The target is a BON domain-containing protein from Jeongeupia: MKTRTKTVLIASLLSLGLYAQVASGASENSQSDAQIAKAANTALQQNKQLKSFGLRAVSDKGVLTLQGTVDTPSSGALAVAVASGVDGVRDIRSDMRLPGGPLKI

The starting binder is a nanobody, numbered sequentially along its chain: QVQLVESGGGLVQPGGSLRLSCVDSRSNIDILAKNWYRQAPGKERELVAALLLKGITIYADSVKGRFTISRDNAKNTVYLQMRDLKPEDTAVYYCNLILLDEDAENPWGQGTQVTVSS

Here is the predicted structure of the unmutated complex.
């Protein structure tokens, strides 16, 4: 049991190398929400069937909320399916709409 | 081509239970989502439950706490366990897959009737 050894690794990970140890052992969804949202927005923009909708994703502690307008309920289901593949996503909520009104997902 | 076969529908009294099954004809396809939809007479088809990657589930508000989606990958089967059934759950239930391949058509089953009546 060497507290100094663990402390040095933690301090190093805070500067550069702490990422691996902190990521593996801690609940840090608030710290990584920006990365989750960026990855989700990239995935939505790169999907051939979704990119024209201009969908947005925001993340709060790994709960991803999708926003924007899709043309059909099937496009909404596709959006949530694509977003679920993003690392760090724990749950998905939808605030998406249809052009004529609310979308129930 | 992927073919989906639903089963497990039927006539049940209010408060009863049914388990729907959906078997897909292929193994080793990459699937983004496994969905159950339903369509009641005179209504639009609605999503009931979805099983997404990482075990994330989505349920319609009207079925939360009563329905559970699950899977058995060894049998290429997705299930919808329905409990505390109500007359408003009466519908044709369809399973549907969303495939990873963006160019493939997402398959639908032919549907199974669920009727909840006294």
């Amino acid at each position: 049991m060497k507290t100094r050894t663990k402390t040095v690794l933690i301090a190093s990970l805070l500067s550069l190398g702490l990422y691996a140890q902190v990521a593996s052992g801690a609940s840090e969804n608030s710290q990584s929400d920006a990365q989750i949202a960026k990855a989700a927005n990239t995935a939505l923009q790169q999907n051939k069937q979704l990119k024209s909708f201009g969908l947005r994703a925001v993340s709060d502690k790994g709960v991803l909320t999708l926003q924007g307008t899709v043309d059909t309920p099937s496009s909404g289901a596709l959006a949530v399916a694509v977003a679920s593949g993003v690392d760090g996503v724990r749950d998905i909520r939808s605030d998406m709409r249809l052009p004529g009104g609310p979308l129930k997902i | 081509q992927v073919q989906l076969v639903e089963s497990g529908g039927g006539l049940v009294q209010p408060g009863g239970s049914l388990r729907l099954s959906c078997v897909d004809s292929r193994s080793n396809i990459d699937i983004l989502a496994k969905n159950w939809y339903r369509q009641a007479p005179g209504k639009e088809r609605e999503l009931v439950a979805a099983l997404l990657l990482k075990g994330i589930t989505i349920y319609a508000d009207s079925v939360k706490g009563r329905f559970t989606i699950s899977r058995d990958n060894a049998k290429n089967t997705v299930y919808l366990q329905m409990r505390d059934l109500k007359p408003e759950d009466t519908a044709v239930y369809y399973c549907n897959l969303i495939l990873l391949d963006e160019d493939a058509e997402n398959p639908w089953g032919q549907g199974t009737q669920v009727t909840v009546s006294s």

All structures and effects on binding here are computed predictions, not measurements.

Does the Leu32Asp+Leu52Gly mutant gain or lose affinity compared with the starting design? It is predicted to lose a great deal. Leu32 in CDR1 grazes the target's helix at Ala81, Val82 and Ser84, while Leu52 in CDR2 rests against Val80 and Ser84. The mutant has no reliable pose. A charge beside this largely nonpolar surface could be responsible, as could a missing side chain, so the starting design remains the running best.

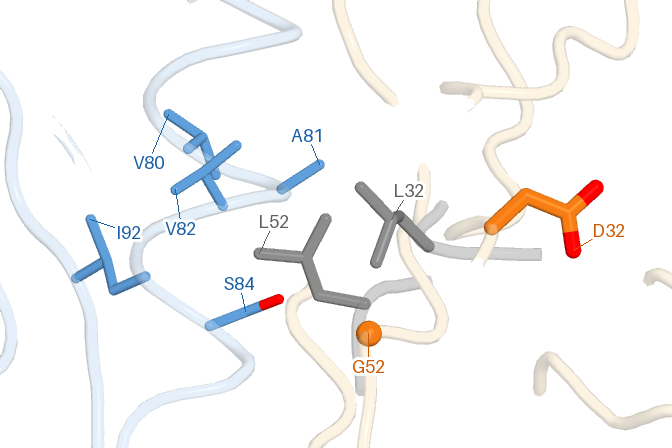
Leu32Asp and Leu52Gly by target residues Val80, Ala81, Val82 and Ser84, with old side chains gray, new ones orange and the target blue. Each close-up shows one of several predicted models, with close polar atoms joined by dashes; the text follows the consensus of the predictions, so the two can differ.

Would Asn28Asp+Glu102Pro+Ala104Leu bind more tightly or more loosely than the running best? Far more loosely, by prediction. Binder positions 28 and 104 have no lasting contacts, but Glu102 in CDR3 lies against a target loop at Asn47 and Lys48 and hydrogen-bonds to Lys48 and Gln49. Proline lacks both the carboxylate and the backbone NH, which may help explain why no dependable pose emerges.

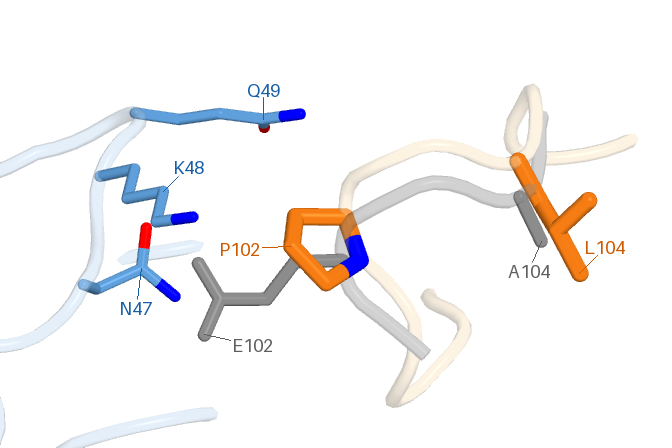
Glu102Pro and Ala104Leu with target residues Asn47, Lys48 and Gln49.

What is the expected outcome of Leu53Asn? Binding is likely impaired. Leu53 in CDR2 presses on the target's Ser84 and hydrogen-bonds to it through its own backbone. Asn53 holds no steady contact, suggesting that leucine's nonpolar side chain helps seat the loop. The binder's Lys54 gains a salt bridge to the target's Asp87, but framework residue Leu47 loses the target's Ile105.

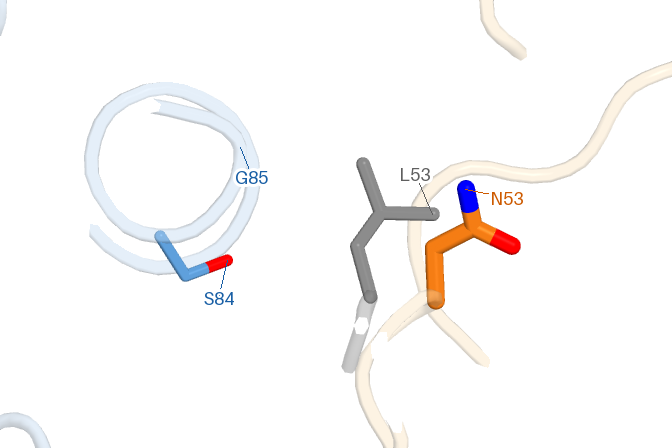
Leu53Asn beside target residues Ser84 and Gly85.

Does Ile56Glu+Asp103Gln improve affinity? No, predicted affinity drops sharply. Ile56 in CDR2 lies across the target's Ser84, Val89, Arg90 and Asp91, and Asp103 in CDR3 forms a salt bridge with its Lys48. The mutant cannot be placed with confidence. Glutamate may be repelled by Asp91, and neutral glutamine cannot make the salt bridge, so either mutation could hurt.

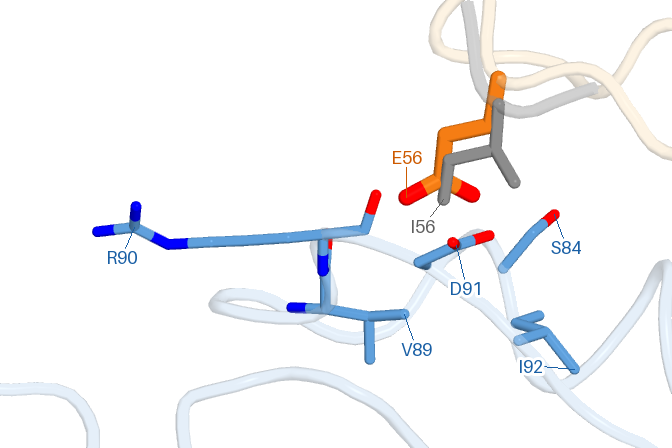
Ile56Glu, laid onto the earlier pose, with target residues Ser84, Val89, Arg90 and Asp91.

Does Ile31Lys+Ile58Thr make the nanobody a weaker binder? No, it is predicted to be a stronger one, and it becomes the running best. Position 31 in CDR1 has no stable contact as either residue. Ile58 in CDR2 leans on the target's Val80 and Ile105, whereas Thr58 only brushes Val80 and Ile92. The binder's Leu47 picks up the target's Ala77, while its Ile98 loses Ala81. These contacts do not clearly explain the gain.

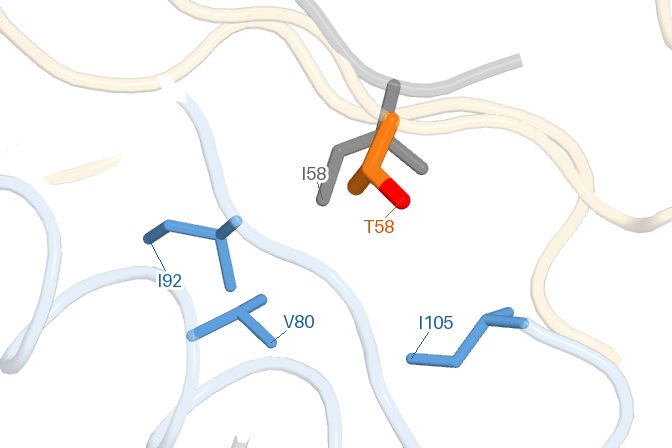
Ile58Thr among target residues Val80, Ile92 and Ile105.

Does Lys54Arg+Glu102Asp gain or lose affinity? It loses computed affinity. In the running best, Lys54 in CDR2 hydrogen-bonds to the target backbone at Ser84, Val86 and Val89, where the helix gives way to a loop. Arg54 lies along this turn and forms a salt bridge with Asp87, but keeps only the Val89 hydrogen bond. The shorter Asp102 retains its backbone bond to the target's Gln49 but loses the bond to Lys48. Both mutations preserve charge, so shape and reach probably matter.

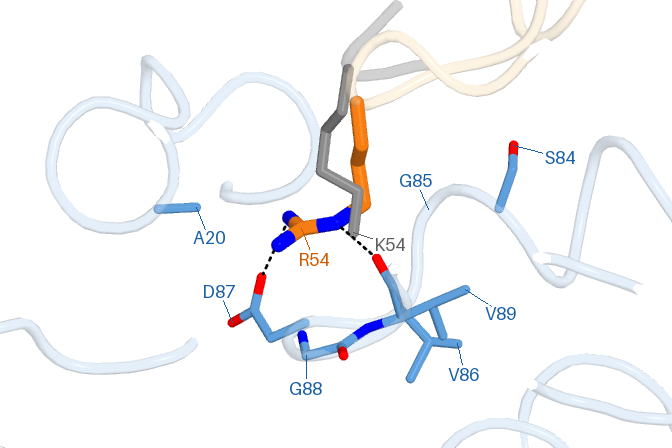
Lys54Arg by target residues Ser84 to Val89, with the old binder laid onto the new pose.

Would Leu53Ile+Lys54Val+Thr57Val bind more tightly or more loosely? Much more loosely, the prediction says. The mutant finds no convincing pose. Valine cannot replace the hydrogen bonds from Lys54 to the target backbone, and isoleucine changes the shape resting on the target's Ser84. Thr57 merely skims the target's Asp91, so the other two mutations are likelier causes.

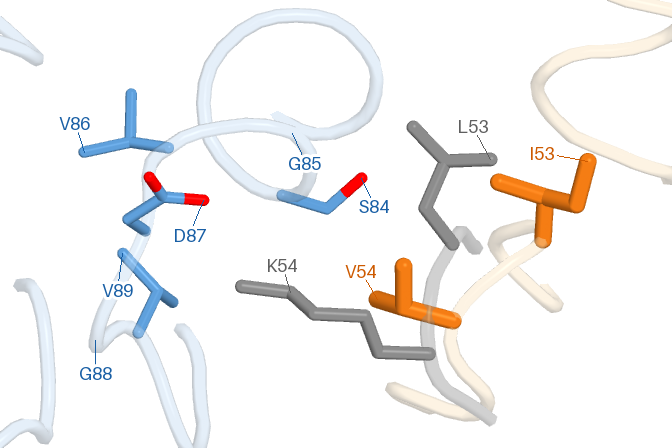
Leu53Ile and Lys54Val, laid onto the earlier pose, by target residues Ser84 to Val89.

What outcome is expected from Asn35Arg+Leu53Pro? Binding is likely to be severely impaired. Asn35 in CDR1 just reaches the target's Ala77, where a long, charged arginine may not fit. Proline restricts the backbone at binder position 53, which had hydrogen-bonded to the target's Ser84. With no trustworthy pose, these explanations remain tentative.

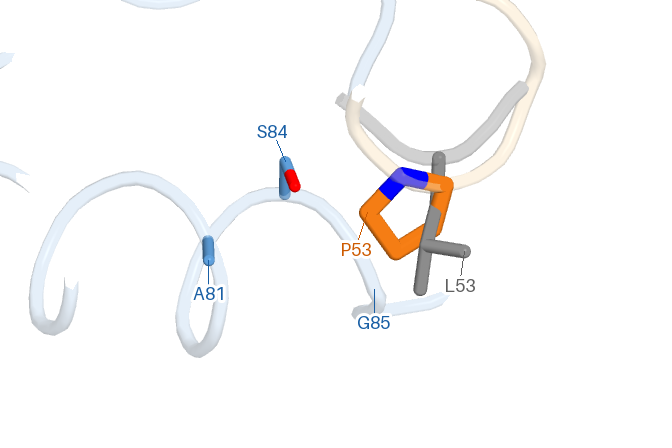
Leu53Pro near target residues Ala81, Ser84 and Gly85.

Does Ala33Ile+Lys54Val+Thr58Met improve affinity? No, modelled affinity falls steeply. Ala33 in CDR1 lightly touches the target's Ala81, and Thr58 its Val80 and Ile92, so larger side chains might crowd the helix. Val54 again removes the amine that bonds to the target backbone. No reliable pose remains, and the three effects cannot be separated.

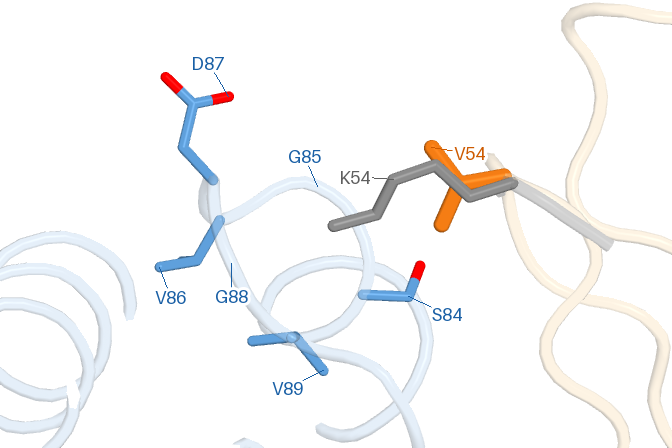
Lys54Val, laid onto the earlier pose, with target residues Ser84 to Val89.

Does Lys34Arg+Leu52Ala+Leu100Lys weaken binding? No, binding is predicted to strengthen, and all three mutations join the running best. Positions 34 in CDR1 and 100 in CDR3 make no steady contact before or after. Leu52 sits against the target's Val80, Ala81 and Ser84, which alanine only grazes. Elsewhere, the binder's Ile98 regains Ala81, its Ile56 trades Val89 for Ile92, and its framework Asp61 forms a backbone-to-backbone hydrogen bond with the target's Lys104. A smaller residue at 52 may let the surfaces settle together, though no single mutation can be credited.

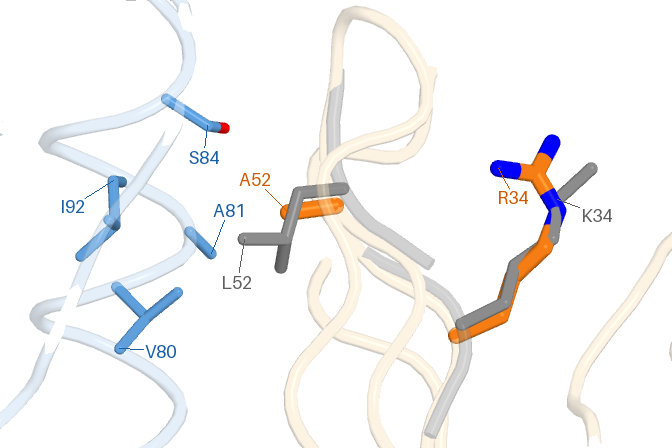
Leu52Ala and Lys34Arg with target residues Val80, Ala81, Ser84 and Ile92.

Does Leu32Glu gain or lose affinity? It suffers a large predicted loss. Leu32 now packs against the target's Ala81, while Glu32 makes no lasting contact. The binder's Ala33 takes up Ala81, but the bond from Asp61 to the target's Lys104 disappears. As with aspartate earlier, a carboxylate seems poorly suited to this nonpolar patch.

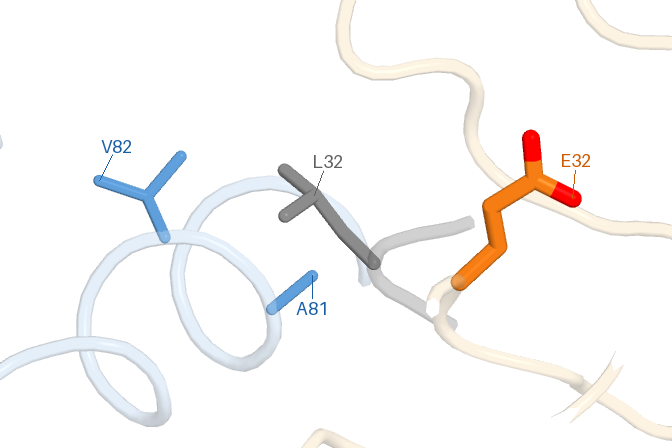
Leu32Glu beside target residues Ala81 and Val82.

Would Leu32Phe+Asn35Arg+Tyr59Val bind more tightly or more loosely? It is expected to bind far more loosely. Phenylalanine keeps position 32 nonpolar but may be too bulky against the target's Ala81. Arg35 again brings a large charged group near Ala77, and Val59 replaces a CDR2 tyrosine that brushes the target's Lys104 and Ile105. There is no dependable pose to show which matters most.

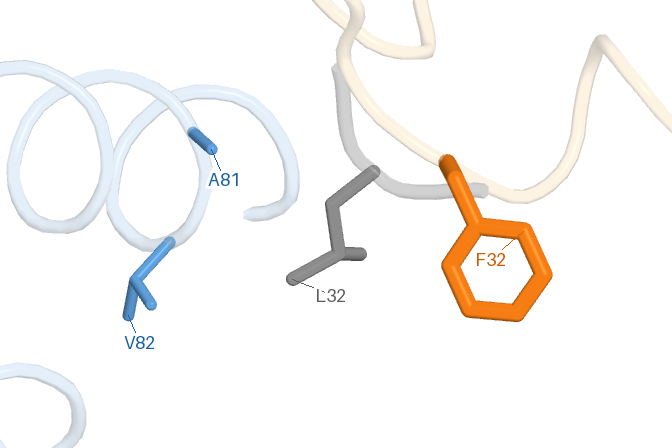
Leu32Phe, laid onto the earlier pose, by target residues Ala81 and Val82.

What is the expected outcome of Thr58Ile? Binding is likely improved, and this return to the original residue becomes the running best. Thr58 by now rests on the target's Ile105, while Ile58 reaches both Ile105 and Val80, probably because a larger nonpolar side chain fills the space better. This suggests that the earlier gain owed more to Ile31Lys than to threonine, although the surroundings have since changed.

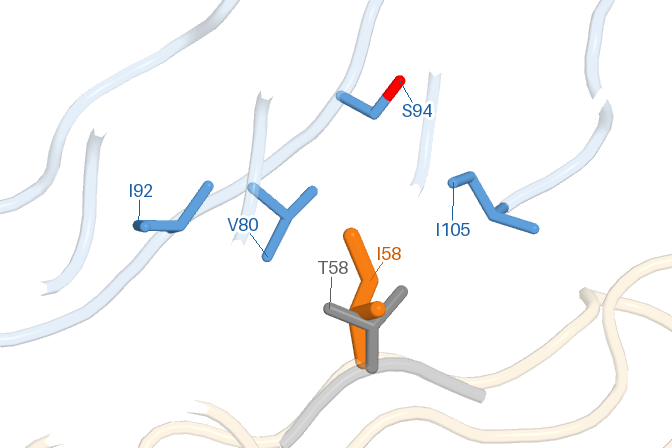
Thr58Ile among target residues Val80, Ile92, Ser94 and Ile105.

Does Lys54Tyr+Ile58Gln improve affinity? No, computed affinity drops greatly. Tyr54 keeps hydrogen bonds to the target backbone at Ser84 and Val89 but loses Val86. Gln58 leaves the target's Val80, bonding to the backbone of Pro73 and touching Ala77 and Ile105. The pose shifts: the binder's Tyr37 loses Pro73, and its Leu47 exchanges Ala77 and Ile105 for Ser74. The new contacts apparently cannot repay the disrupted nonpolar packing.

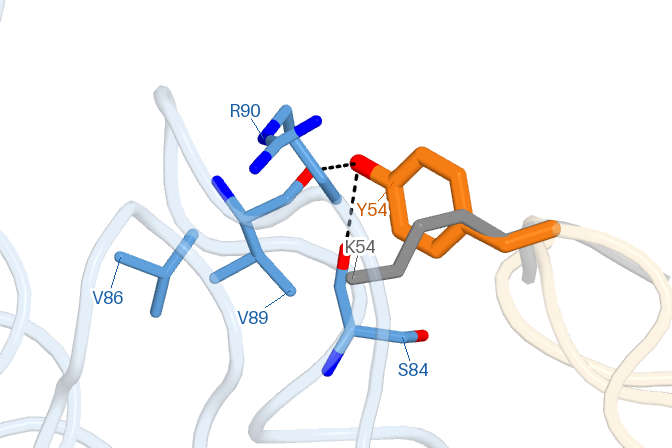
Lys54Tyr by target residues Ser84, Val86, Val89 and Arg90, with the old binder laid onto the new pose.

Does Leu53Phe make the nanobody a weaker binder? Yes, much weaker by prediction. Phe53 preserves both of leucine's interactions with the target's Ser84 and adds contact with Gly85, so local contacts do not explain the drop. Farther away, the binder's Leu32 loses Ala81 and its Tyr37 loses Ser74, hinting that the ring disturbs the fit along the target helix.

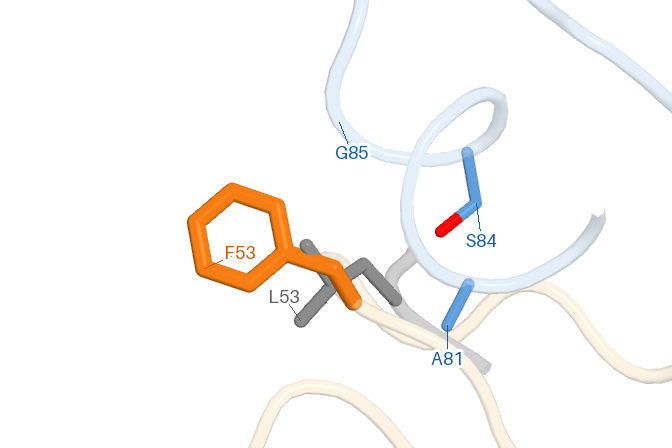
Leu53Phe near target residues Ala81, Ser84 and Gly85.

Does Lys100Gly+Glu102Pro gain or lose affinity? It is predicted to lose heavily. Position 100 stays without a steady contact, and Pro102 skims the target's Lys48 and Gln49 much as Glu102 does in the running best, though it misses Asn47. The binder's Leu32 also loses the target's Ala81. These small changes hardly account for the outcome, but glycine and proline may alter the shape of CDR3.

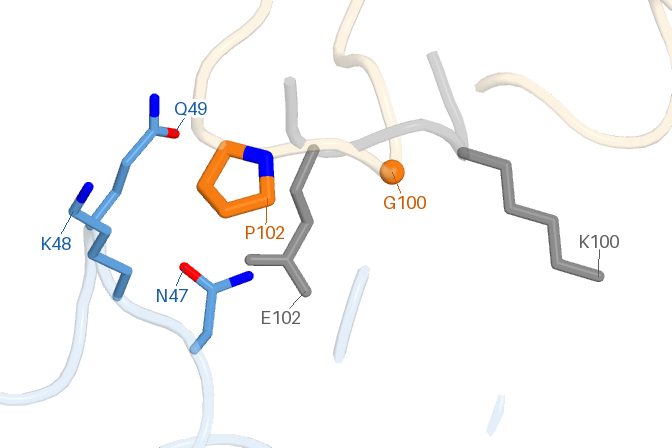
Lys100Gly and Glu102Pro with target residues Asn47, Lys48 and Gln49.

The best design overall carries Ile31Lys+Lys34Arg+Leu52Ala+Leu100Lys, with isoleucine restored at 58. It has a confident modelled interface and is predicted to bind far better than the start: QVQLVESGGGLVQPGGSLRLSCVDSRSNIDKLARNWYRQAPGKERELVAALALKGITIYADSVKGRFTISRDNAKNTVYLQMRDLKPEDTAVYYCNLILKDEDAENPWGQGTQVTVSS

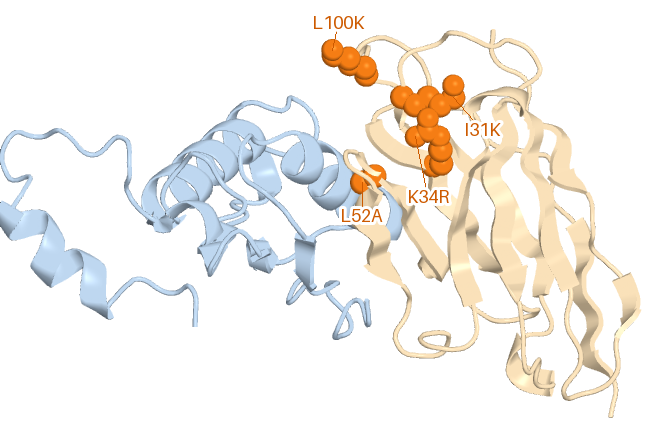
The final complex, with the target pale blue, the binder pale orange and side chains that differ from the start as orange spheres.

The predictions favor moderately sized nonpolar side chains along the target's helix: the binder's Leu32 on Ala81, Leu53 on Ser84, Ile98 on Ala77, Leu78 and Ala81, and Leu47 and Ile58 linking the helix to Ile105. Framework Tyr37 covers the target's Pro73 and Ser74, and Ile56 reaches from Ser84 to Arg90, Asp91 and Ile92. A small alanine appears to suit binder position 52.

Polar groups hold the edges. The binder's Lys54 bonds to the target backbone at Ser84, Val86 and Val89, Asp103 pairs with the target's Lys48, and Asp61 bonds backbone to backbone with Lys104. Basic residues at binder positions 31, 34 and 100 accompany the predicted gains without making steady contacts.

The predictions argue against glutamate at binder position 32, asparagine or phenylalanine at 53, and threonine in place of Ile58. Less certainly, since these came only in combinations, they disfavor replacing Lys54 and introducing arginine at 35, glutamate at 56 or proline at 102.